Side-chain replacements in an antibody Fv against a DUF2693 protein

The target was a DUF2693 domain-containing protein from Bacteroides.

Target sequence: MKKRKLEPIMENVKRRWTRQIVQEKGYTQTTAVWMAERIEALIDWMQHGYAVIAYRRAIDGEFQFVKATLIYYRYDFKREYEASKVQEAVMYWDVEEAMWKRFRLENFLEWKKCI

Starting Fv, numbered sequentially along each chain: VH: EVQLVESGGGLVQPGGSLRLSCAASGFIFRFYYMNWVRQAPGKGLEWVGEIKIKSKGYTTHYAESVKGRFTISRDDSKNSLYLQMNSLKTEDTAVYYCARTGGSFLESYGIDENSQPWGQGTTVTVSS VL: DIVMTQTPLSLSVTPGQPASISCKSSQSLLDDEGFIQLNWVLQKPGQSPQRLIYEASKRQSGVPDRFSGSGSGTDFTLKISRVEAEDVGVYYCMQILKPLTFGQGTKLEIK

Folding the sequences together gives this model.
Amino acid sequence: MKKRKLEPIMENVKRRWTRQIVQEKGYTQTTAVWMAERIEALIDWMQHGYAVIAYRRAIDGEFQFVKATLIYYRYDFKREYEASKVQEAVMYWDVEEAMWKRFRLENFLEWKKCI
Amino acid sequence: EVQLVESGGGLVQPGGSLRLSCAASGFIFRFYYMNWVRQAPGKGLEWVGEIKIKSKGYTTHYAESVKGRFTISRDDSKNSLYLQMNSLKTEDTAVYYCARTGGSFLESYGIDENSQPWGQGTTVTVSS
Amino acid sequence: DIVMTQTPLSLSVTPGQPASISCKSSQSLLDDEGFIQLNWVLQKPGQSPQRLIYEASKRQSGVPDRFSGSGSGTDFTLKISRVEAEDVGVYYCMQILKPLTFGQGTKLEIK
């Protein structure tokens, strides 16, 4: 019986994200897996477009609803934003405030494409 | 690699003026609040003032000891920070450093790869 | 202003032995996303300051792993697991949440 090939790097990264989400907020494993998948999709989309992201601010739990993108990242930082290097928080350009911000993985709620 | 190069120091009499410059490279200057920090001979580090980024209106804030006498400015197109020092006093004698801080906390997420955020400093001597 | 208090102010260590420096802030150093805005800086004799640790516990690249930072909220510690001769200098904690403030400095010397 042949062994399965090594899993893609992002599967390992998403497992690490899932563990953080469970540890920090106590979500079920199933919910944390879903959150990690949504966050990966968000990062992929923001490379090419705008999103509206809902998350809670870490310091006080305040609901945040932001128009966000990563389109400008490579121009500002001279490299591609790599999802595989995300440790604790996802970086984004806040369109309305015109500045770079971040949200913690465990505080993510949801996102939608912005038209 | 991050580099900060201070210049413009020199010897000046009390009541005089100097303008210091800080040339920045190796990072995206417009994303960072910039600071001036000084160190008097044999003393510890003392914060002098801060200038914020464009999205915060380039707002400045100063230590009480220099308020009204010193003015911080920046030119994001030239990656340069400035300190205009007026009405200089002997207690302003120090090595002056520019330093960056996270205006958007970017310093903490790893963009700051392998760089030292301090320059060599420029010496200001205020004496009669 | 956020007051930073370091202890000890002077430390004399036999080579190869550990060292520990404490820093306390008058206010929490957590930013809006819960990241600690505290740096540790070393100023070696005759040199400008250099950053060792950011976000309380993250080593600047090129800094040996014998340096480690820890802490939360208002209480922070820098540890050197085995002090070497090149570690001599003055160590400062500094906060970057508000207008910068620094601890008094801790002078590390070799016995």

All structures and effects described here were computed rather than measured, and real binding may differ.

The replacement VL D32→E was predicted to enhance affinity. Both the aspartate and the glutamate at this CDR-L1 position lay against target R57, formed a salt bridge with it, and made main-chain hydrogen bonds with target A58 and I59. The extra methylene may have let the side chain meet the arginine more comfortably, although the unchanged local contacts did not explain the gain. Elsewhere, the backbone of VH G110 acquired a hydrogen bond to target R79. This variant became the parent sequence.

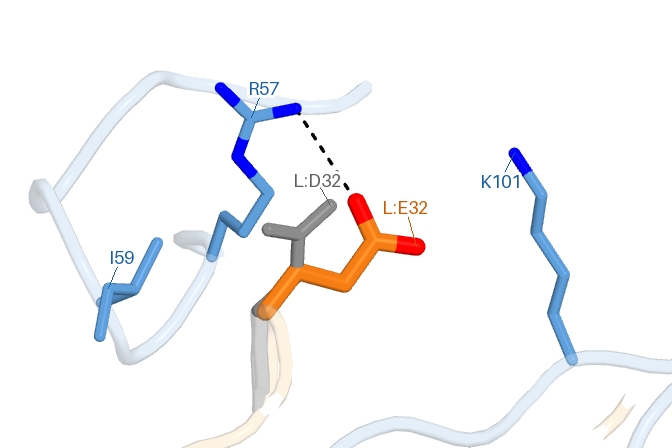
VL D32→E beside target R57, I59 and K101, with the old side chain in gray, the new one in orange and target residues in blue. Here and below, any dashes link polar atoms that lie close in one sampled model; the description keeps to bonds found in a majority of the models.

Where VH G110→Y was made, predicted affinity slipped. The backbone hydrogen bond from this CDR-H3 position to target R79 disappeared, and the tyrosine only grazed target F77. VH L106 and I111 also lost their packing against F77, suggesting that the bulky ring disturbed a loop conformation that glycine had allowed. The glycine was kept.

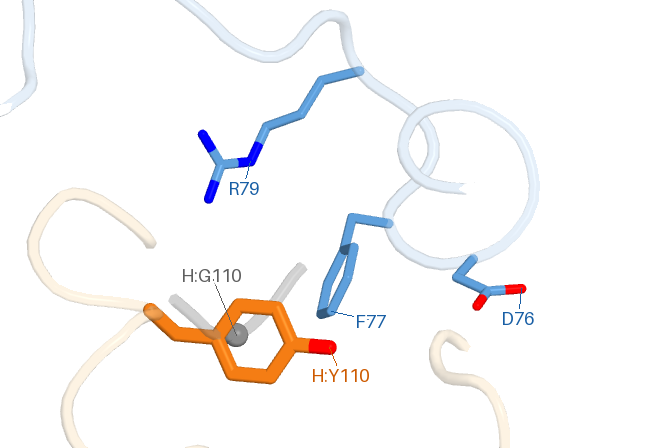
VH G110→Y near target D76, F77 and R79.

With VH F31→E, K56→N and F105→Q on the binder, modelled binding was down relative to the parent sequence. VH F31 in CDR-H1 had rested against target D76, W93 and W100, while VH F105 in CDR-H3 had covered target M91, W100, K101 and R102. The glutamate found no lasting partner, and the glutamine merely brushed W100. In CDR-H2, VH position 56 gave up a marginal contact with target M99. VH S108 gained a hydrogen bond to target R102, while VH G110 lost its bond to target R79. Removing aromatic surface beside the target's tryptophans was a plausible cause, but no replacement was isolated, and none was retained.

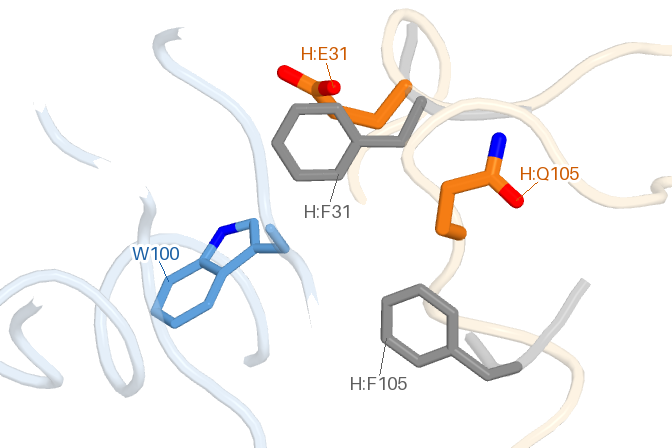
VH F105→Q and F31→E around target W100, with the old binder laid onto the new pose.

According to the prediction, VL F35→N made the binder much worse at holding the target. This CDR-L1 phenylalanine had nestled among target E88, A89, R102 and R104, whereas asparagine scarcely reached R102. Arginine and glutamate have hydrocarbon stems, and arginine also has a flat guanidinium group, so even a charged patch can suit an aromatic ring. VL E33 gained a salt bridge and a hydrogen bond to target R102, but VL D31 lost its own bridge there, and VH F31 and F105 parted from target W93 and K101, respectively. The parent sequence stood.

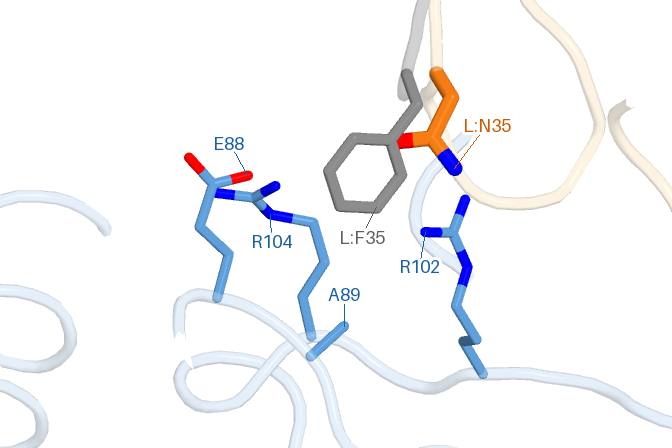
VL F35→N among target E88, A89, R102 and R104.

Swapping in VH F31→H, VH L106→F and VL E32→S left an about equally good binder in the prediction. The histidine kept contact with target D76 and W93, exchanged W100 for Y72, and hydrogen-bonded to D76. The new CDR-H3 phenylalanine retained leucine's contacts with target F77 and M91 and also reached W100. The serine lost the salt bridge to target R57 but preserved the packing and main-chain bonds. Elsewhere, VH K56 paired with target E97, while VH F105 and G110 lost contacts. Gains and losses may have cancelled, and the variant was not carried forward.

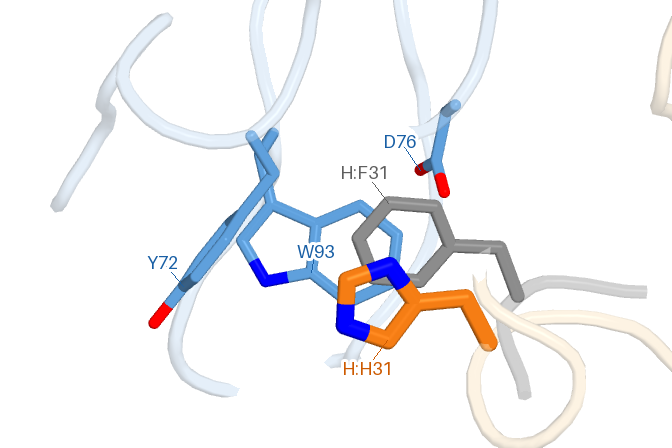
VH F31→H with target Y72, D76 and W93, the old binder being superimposed on the new pose.

The combination of VH F31→D, VL D31→S and VL G34→S was computed to be strongly affinity-reducing. The short aspartate made only glancing contact with target W93 in place of the former aromatic packing. VL S31 could not maintain the salt bridge to target R102, although VL S34 preserved glycine's backbone hydrogen bond to target R104. The pose shifted, with VH F105 leaving target K101 and R102 and VH L106 leaving target F77. Weakening the grip of both chains at once probably contributed, and the variant was dropped.

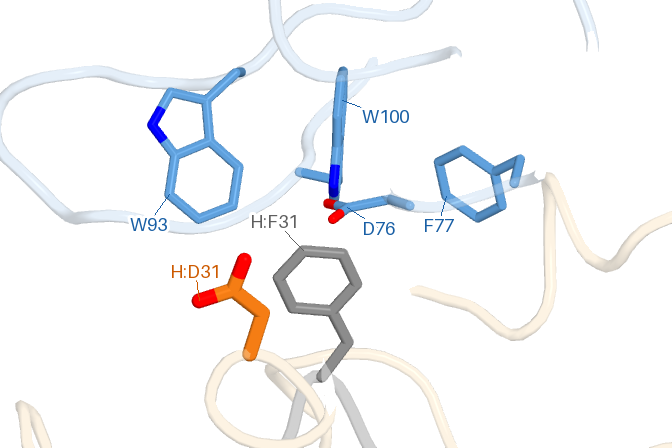
VH F31→D near target D76, F77, W93 and W100.

Where VL F35→M was introduced, expected affinity fell steeply. Methionine still lay against target E88 and R102 but no longer engaged A89 or R104. Hydrophobicity alone therefore seemed insufficient, perhaps because a narrow, flexible chain could not cover the patch as a flat ring did. Phenylalanine stayed.

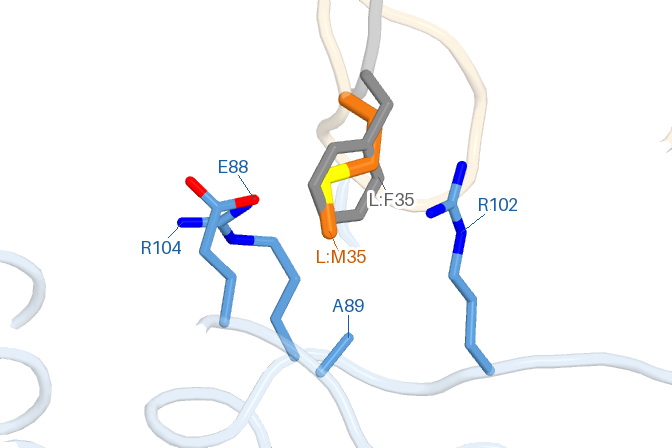
VL F35→M beside target E88, A89, R102 and R104.

With VL E33→G, G34→K and E55→Y on the binder, predicted binding was far below that of the parent sequence. VL E33 had leaned on target R57 and R102, the backbones of VL E33 and G34 had bonded to target R104, and VL E55 in CDR-L2 had formed a salt bridge with R102 despite lying near the like-charged target E88. The variant could not be placed reliably, so its contacts were unknown. Removing acids and adding a lysine beside these arginines may have spoiled the charge match. The replacements were discarded.

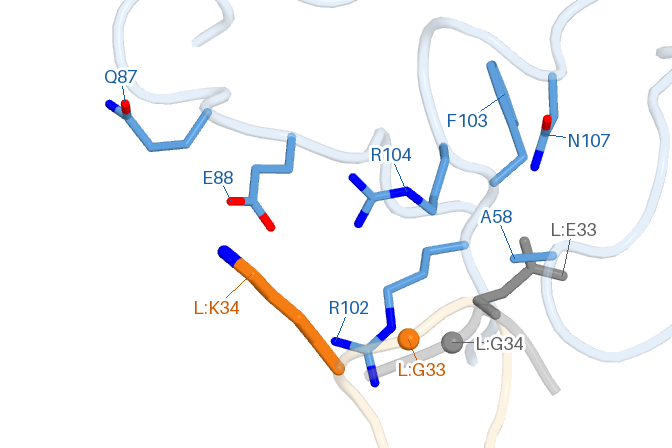
VL E33→G and G34→K with nearby target residues, including A58, E88, R102 and R104.

The prediction indicated that VL F35→H made the binder far less able to hold the target. No dependable pose emerged to show what became of the packing against target E88, A89, R102 and R104. Histidine is flat and aromatic but smaller and more polar than phenylalanine, suggesting that a ring alone was not enough either. The parent sequence was unchanged.

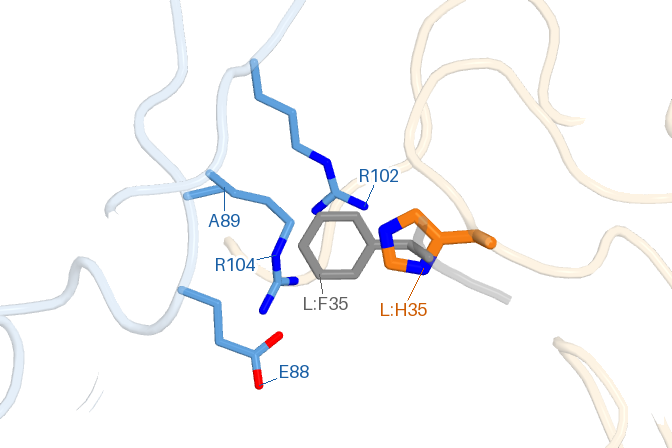
VL F35→H with target E88, A89, R102 and R104.

Swapping in VL F35→Q was expected to leave a much weaker binder. Again, the modelled complex was too uncertain for new contacts to be read. Glutamine's greater length than asparagine did not rescue an amide here, consistent with a need for a broad nonpolar face against the target's arginines. This variant was also set aside.

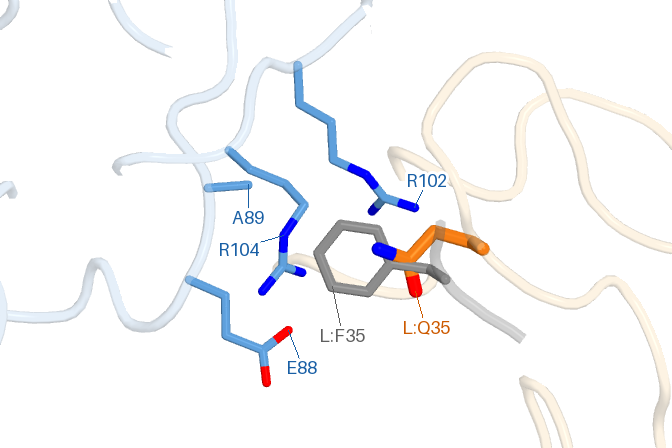
VL F35→Q near target E88, A89, R102 and R104.

Together, VH G110→Y, VL L30→F and VL D31→F were predicted to reduce affinity greatly. The original residues had supplied, respectively, a backbone hydrogen bond to target R79, packing against target I59 and a salt bridge with target R102. No trustworthy arrangement was obtained for the variant. The tyrosine had already been unfavorable alone, and the new CDR-L1 rings may have added crowding while removing a useful charge. None was adopted.

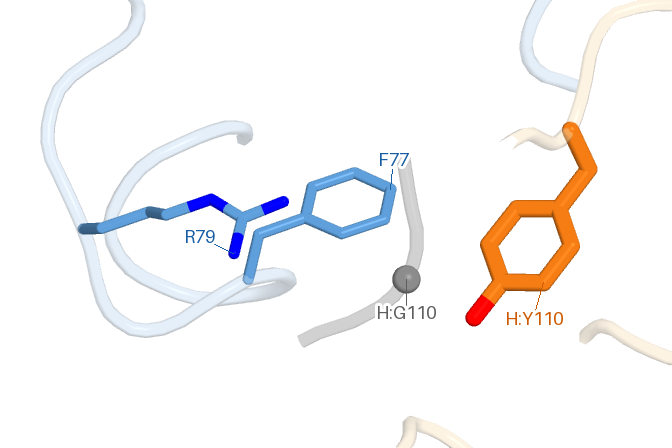
VH G110→Y near target F77 and R79, with the variant laid onto the earlier design's pose.

Where VH F105→W, VL F35→W and VL K58→H were made, computed affinity declined. VH W105 kept the same target partners as phenylalanine. VL W35 contacted target E88, R102 and R104 but missed A89, and VL H58 in CDR-L2 lost lysine's salt bridge to E88. The links from VL D31 to target R102 and from the VL E33 backbone to target R104 also vanished, though VL E32 gained contact with target I59. The larger ring may have displaced its CDR-L1 neighbors, but its effect could not be separated from the others. The parent sequence was retained.

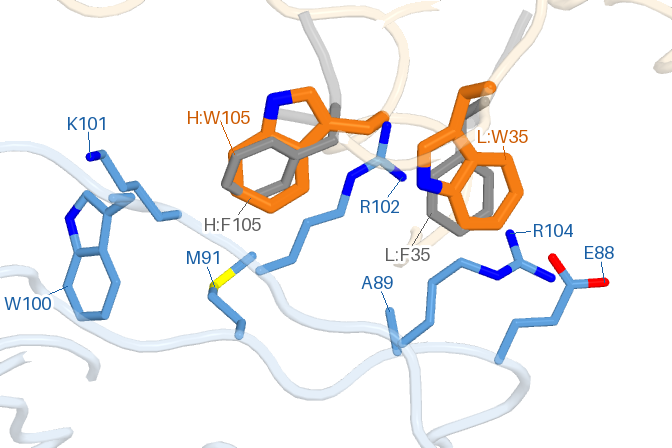
VH F105→W and VL F35→W with target E88, A89, M91, W100, K101, R102 and R104.

VH F31→W, VL E33→D and VL K58→S brought modelled binding down from the level of the parent sequence. The tryptophan met target D76 and W100 but not W93. The shorter acid still touched target R102 but lost the packing against R57 and the backbone bond to R104, while the serine offered no salt bridge to target E88. New contacts of VH Y109 with target Y81 and of VL E32 with target I59 apparently did not compensate, and the variant was rejected.

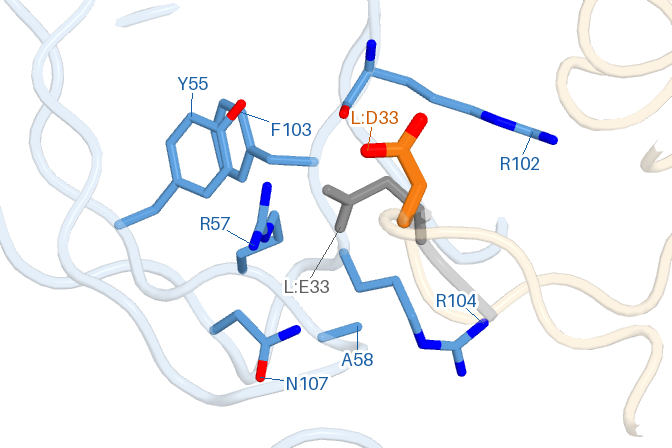
VL E33→D with surrounding target residues, including R57, A58, R102 and R104.

According to the prediction, VH F105→W, VH D112→S and VL E32→L made the binder much better at holding the target. Leucine gave up the salt bridge to target R57 but packed against both R57 and I59 and preserved the main-chain bonds to A58 and I59. Together with the earlier gain from glutamate, this suggested that reach and packing mattered more here than charge. VH W105 lay against target K101 and R102, no longer covering M91 and W100. Neither aspartate nor serine at VH position 112 in CDR-H3 made a persistent contact.

CDR-H1 also readjusted. VH I28 gained packing against target Y75 and a backbone hydrogen bond to target D76, and VH F31 exchanged D76 for target Y72. VH R30 lost its salt bridge to D76, and in CDR-H3, VH L106 left target F77. The gain could not be assigned to any one replacement, and all three entered the parent sequence.

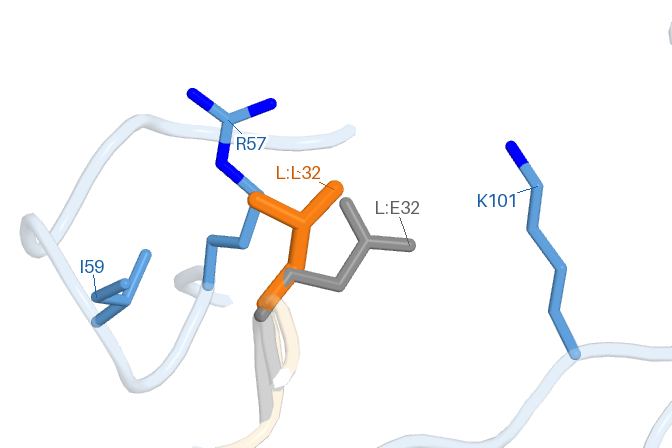
VL E32→L beside target R57, I59 and K101.

Swapping VH Y109→F into this new parent sequence gave a far weaker predicted binder. The CDR-H3 tyrosine had only skimmed target R79, K85 and Q87, and the phenylalanine made a backbone hydrogen bond to R79. However, the pose moved, VH I28 lost its packing against target D76, and VH S55 lost a hydrogen bond to the backbone of target E97. The local contacts did not explain why removing a hydroxyl cost so much. Tyrosine was kept.

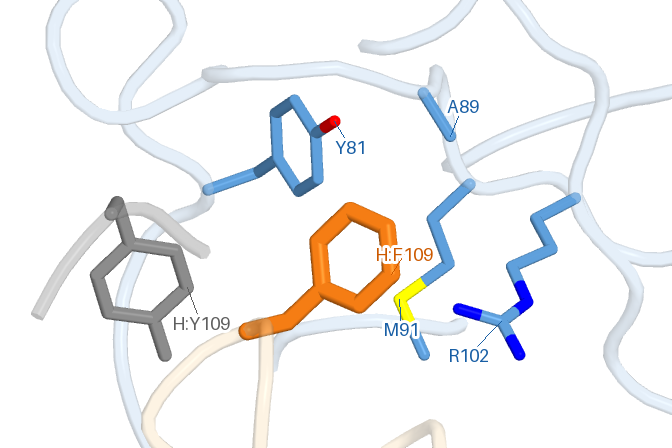
VH Y109→F with target Y81, A89, M91 and R102, the old binder being overlaid on the new pose.

The best design overall thus differed from the start by VH F105→W, VH D112→S and VL D32→L, the last reached by way of glutamate. It was predicted to bind far better than the starting Fv, with a confidently modelled interface.

Final Fv: VH: EVQLVESGGGLVQPGGSLRLSCAASGFIFRFYYMNWVRQAPGKGLEWVGEIKIKSKGYTTHYAESVKGRFTISRDDSKNSLYLQMNSLKTEDTAVYYCARTGGSWLESYGISENSQPWGQGTTVTVSS VL: DIVMTQTPLSLSVTPGQPASISCKSSQSLLDLEGFIQLNWVLQKPGQSPQRLIYEASKRQSGVPDRFSGSGSGTDFTLKISRVEAEDVGVYYCMQILKPLTFGQGTKLEIK

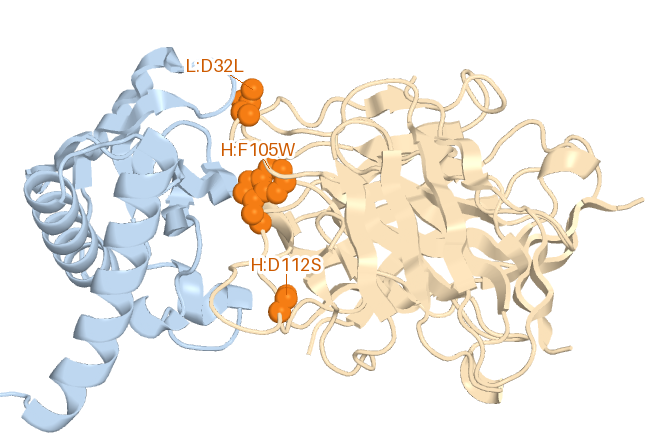
The whole final complex, with the target in pale blue, the binder in pale orange and side chains that differ from the start as orange spheres.

The predictions favored a binder that met the target's arginine-rich patch with a nonpolar ring flanked by complementary charges. The clearest preference was for phenylalanine at VL position 35, against target E88, A89, R102 and R104. Around it, VL D31 and E55 paired with R102, VL K58 paired with E88, and the backbone of VL E33 bonded to R104, although these residues were changed only in combinations. VL position 32 held target A58 and I59 through its main chain and could carry a leucine without needing a charge.

On VH, the favored design placed aromatic residues at position 31, against target Y72, W93 and W100, and at position 105, against target K101 and R102. It also kept VH Y109 and G110, along with polar contacts from VH Y32 to target D76 and from VH S55 and K56 to target E97. The predictions argued against smaller, polar or flexible side chains at VL position 35, phenylalanine at VH position 109 and tyrosine at VH position 110. With less certainty, they also disfavored acids at VH position 31 and removal of the charged partners of target R102 and E88.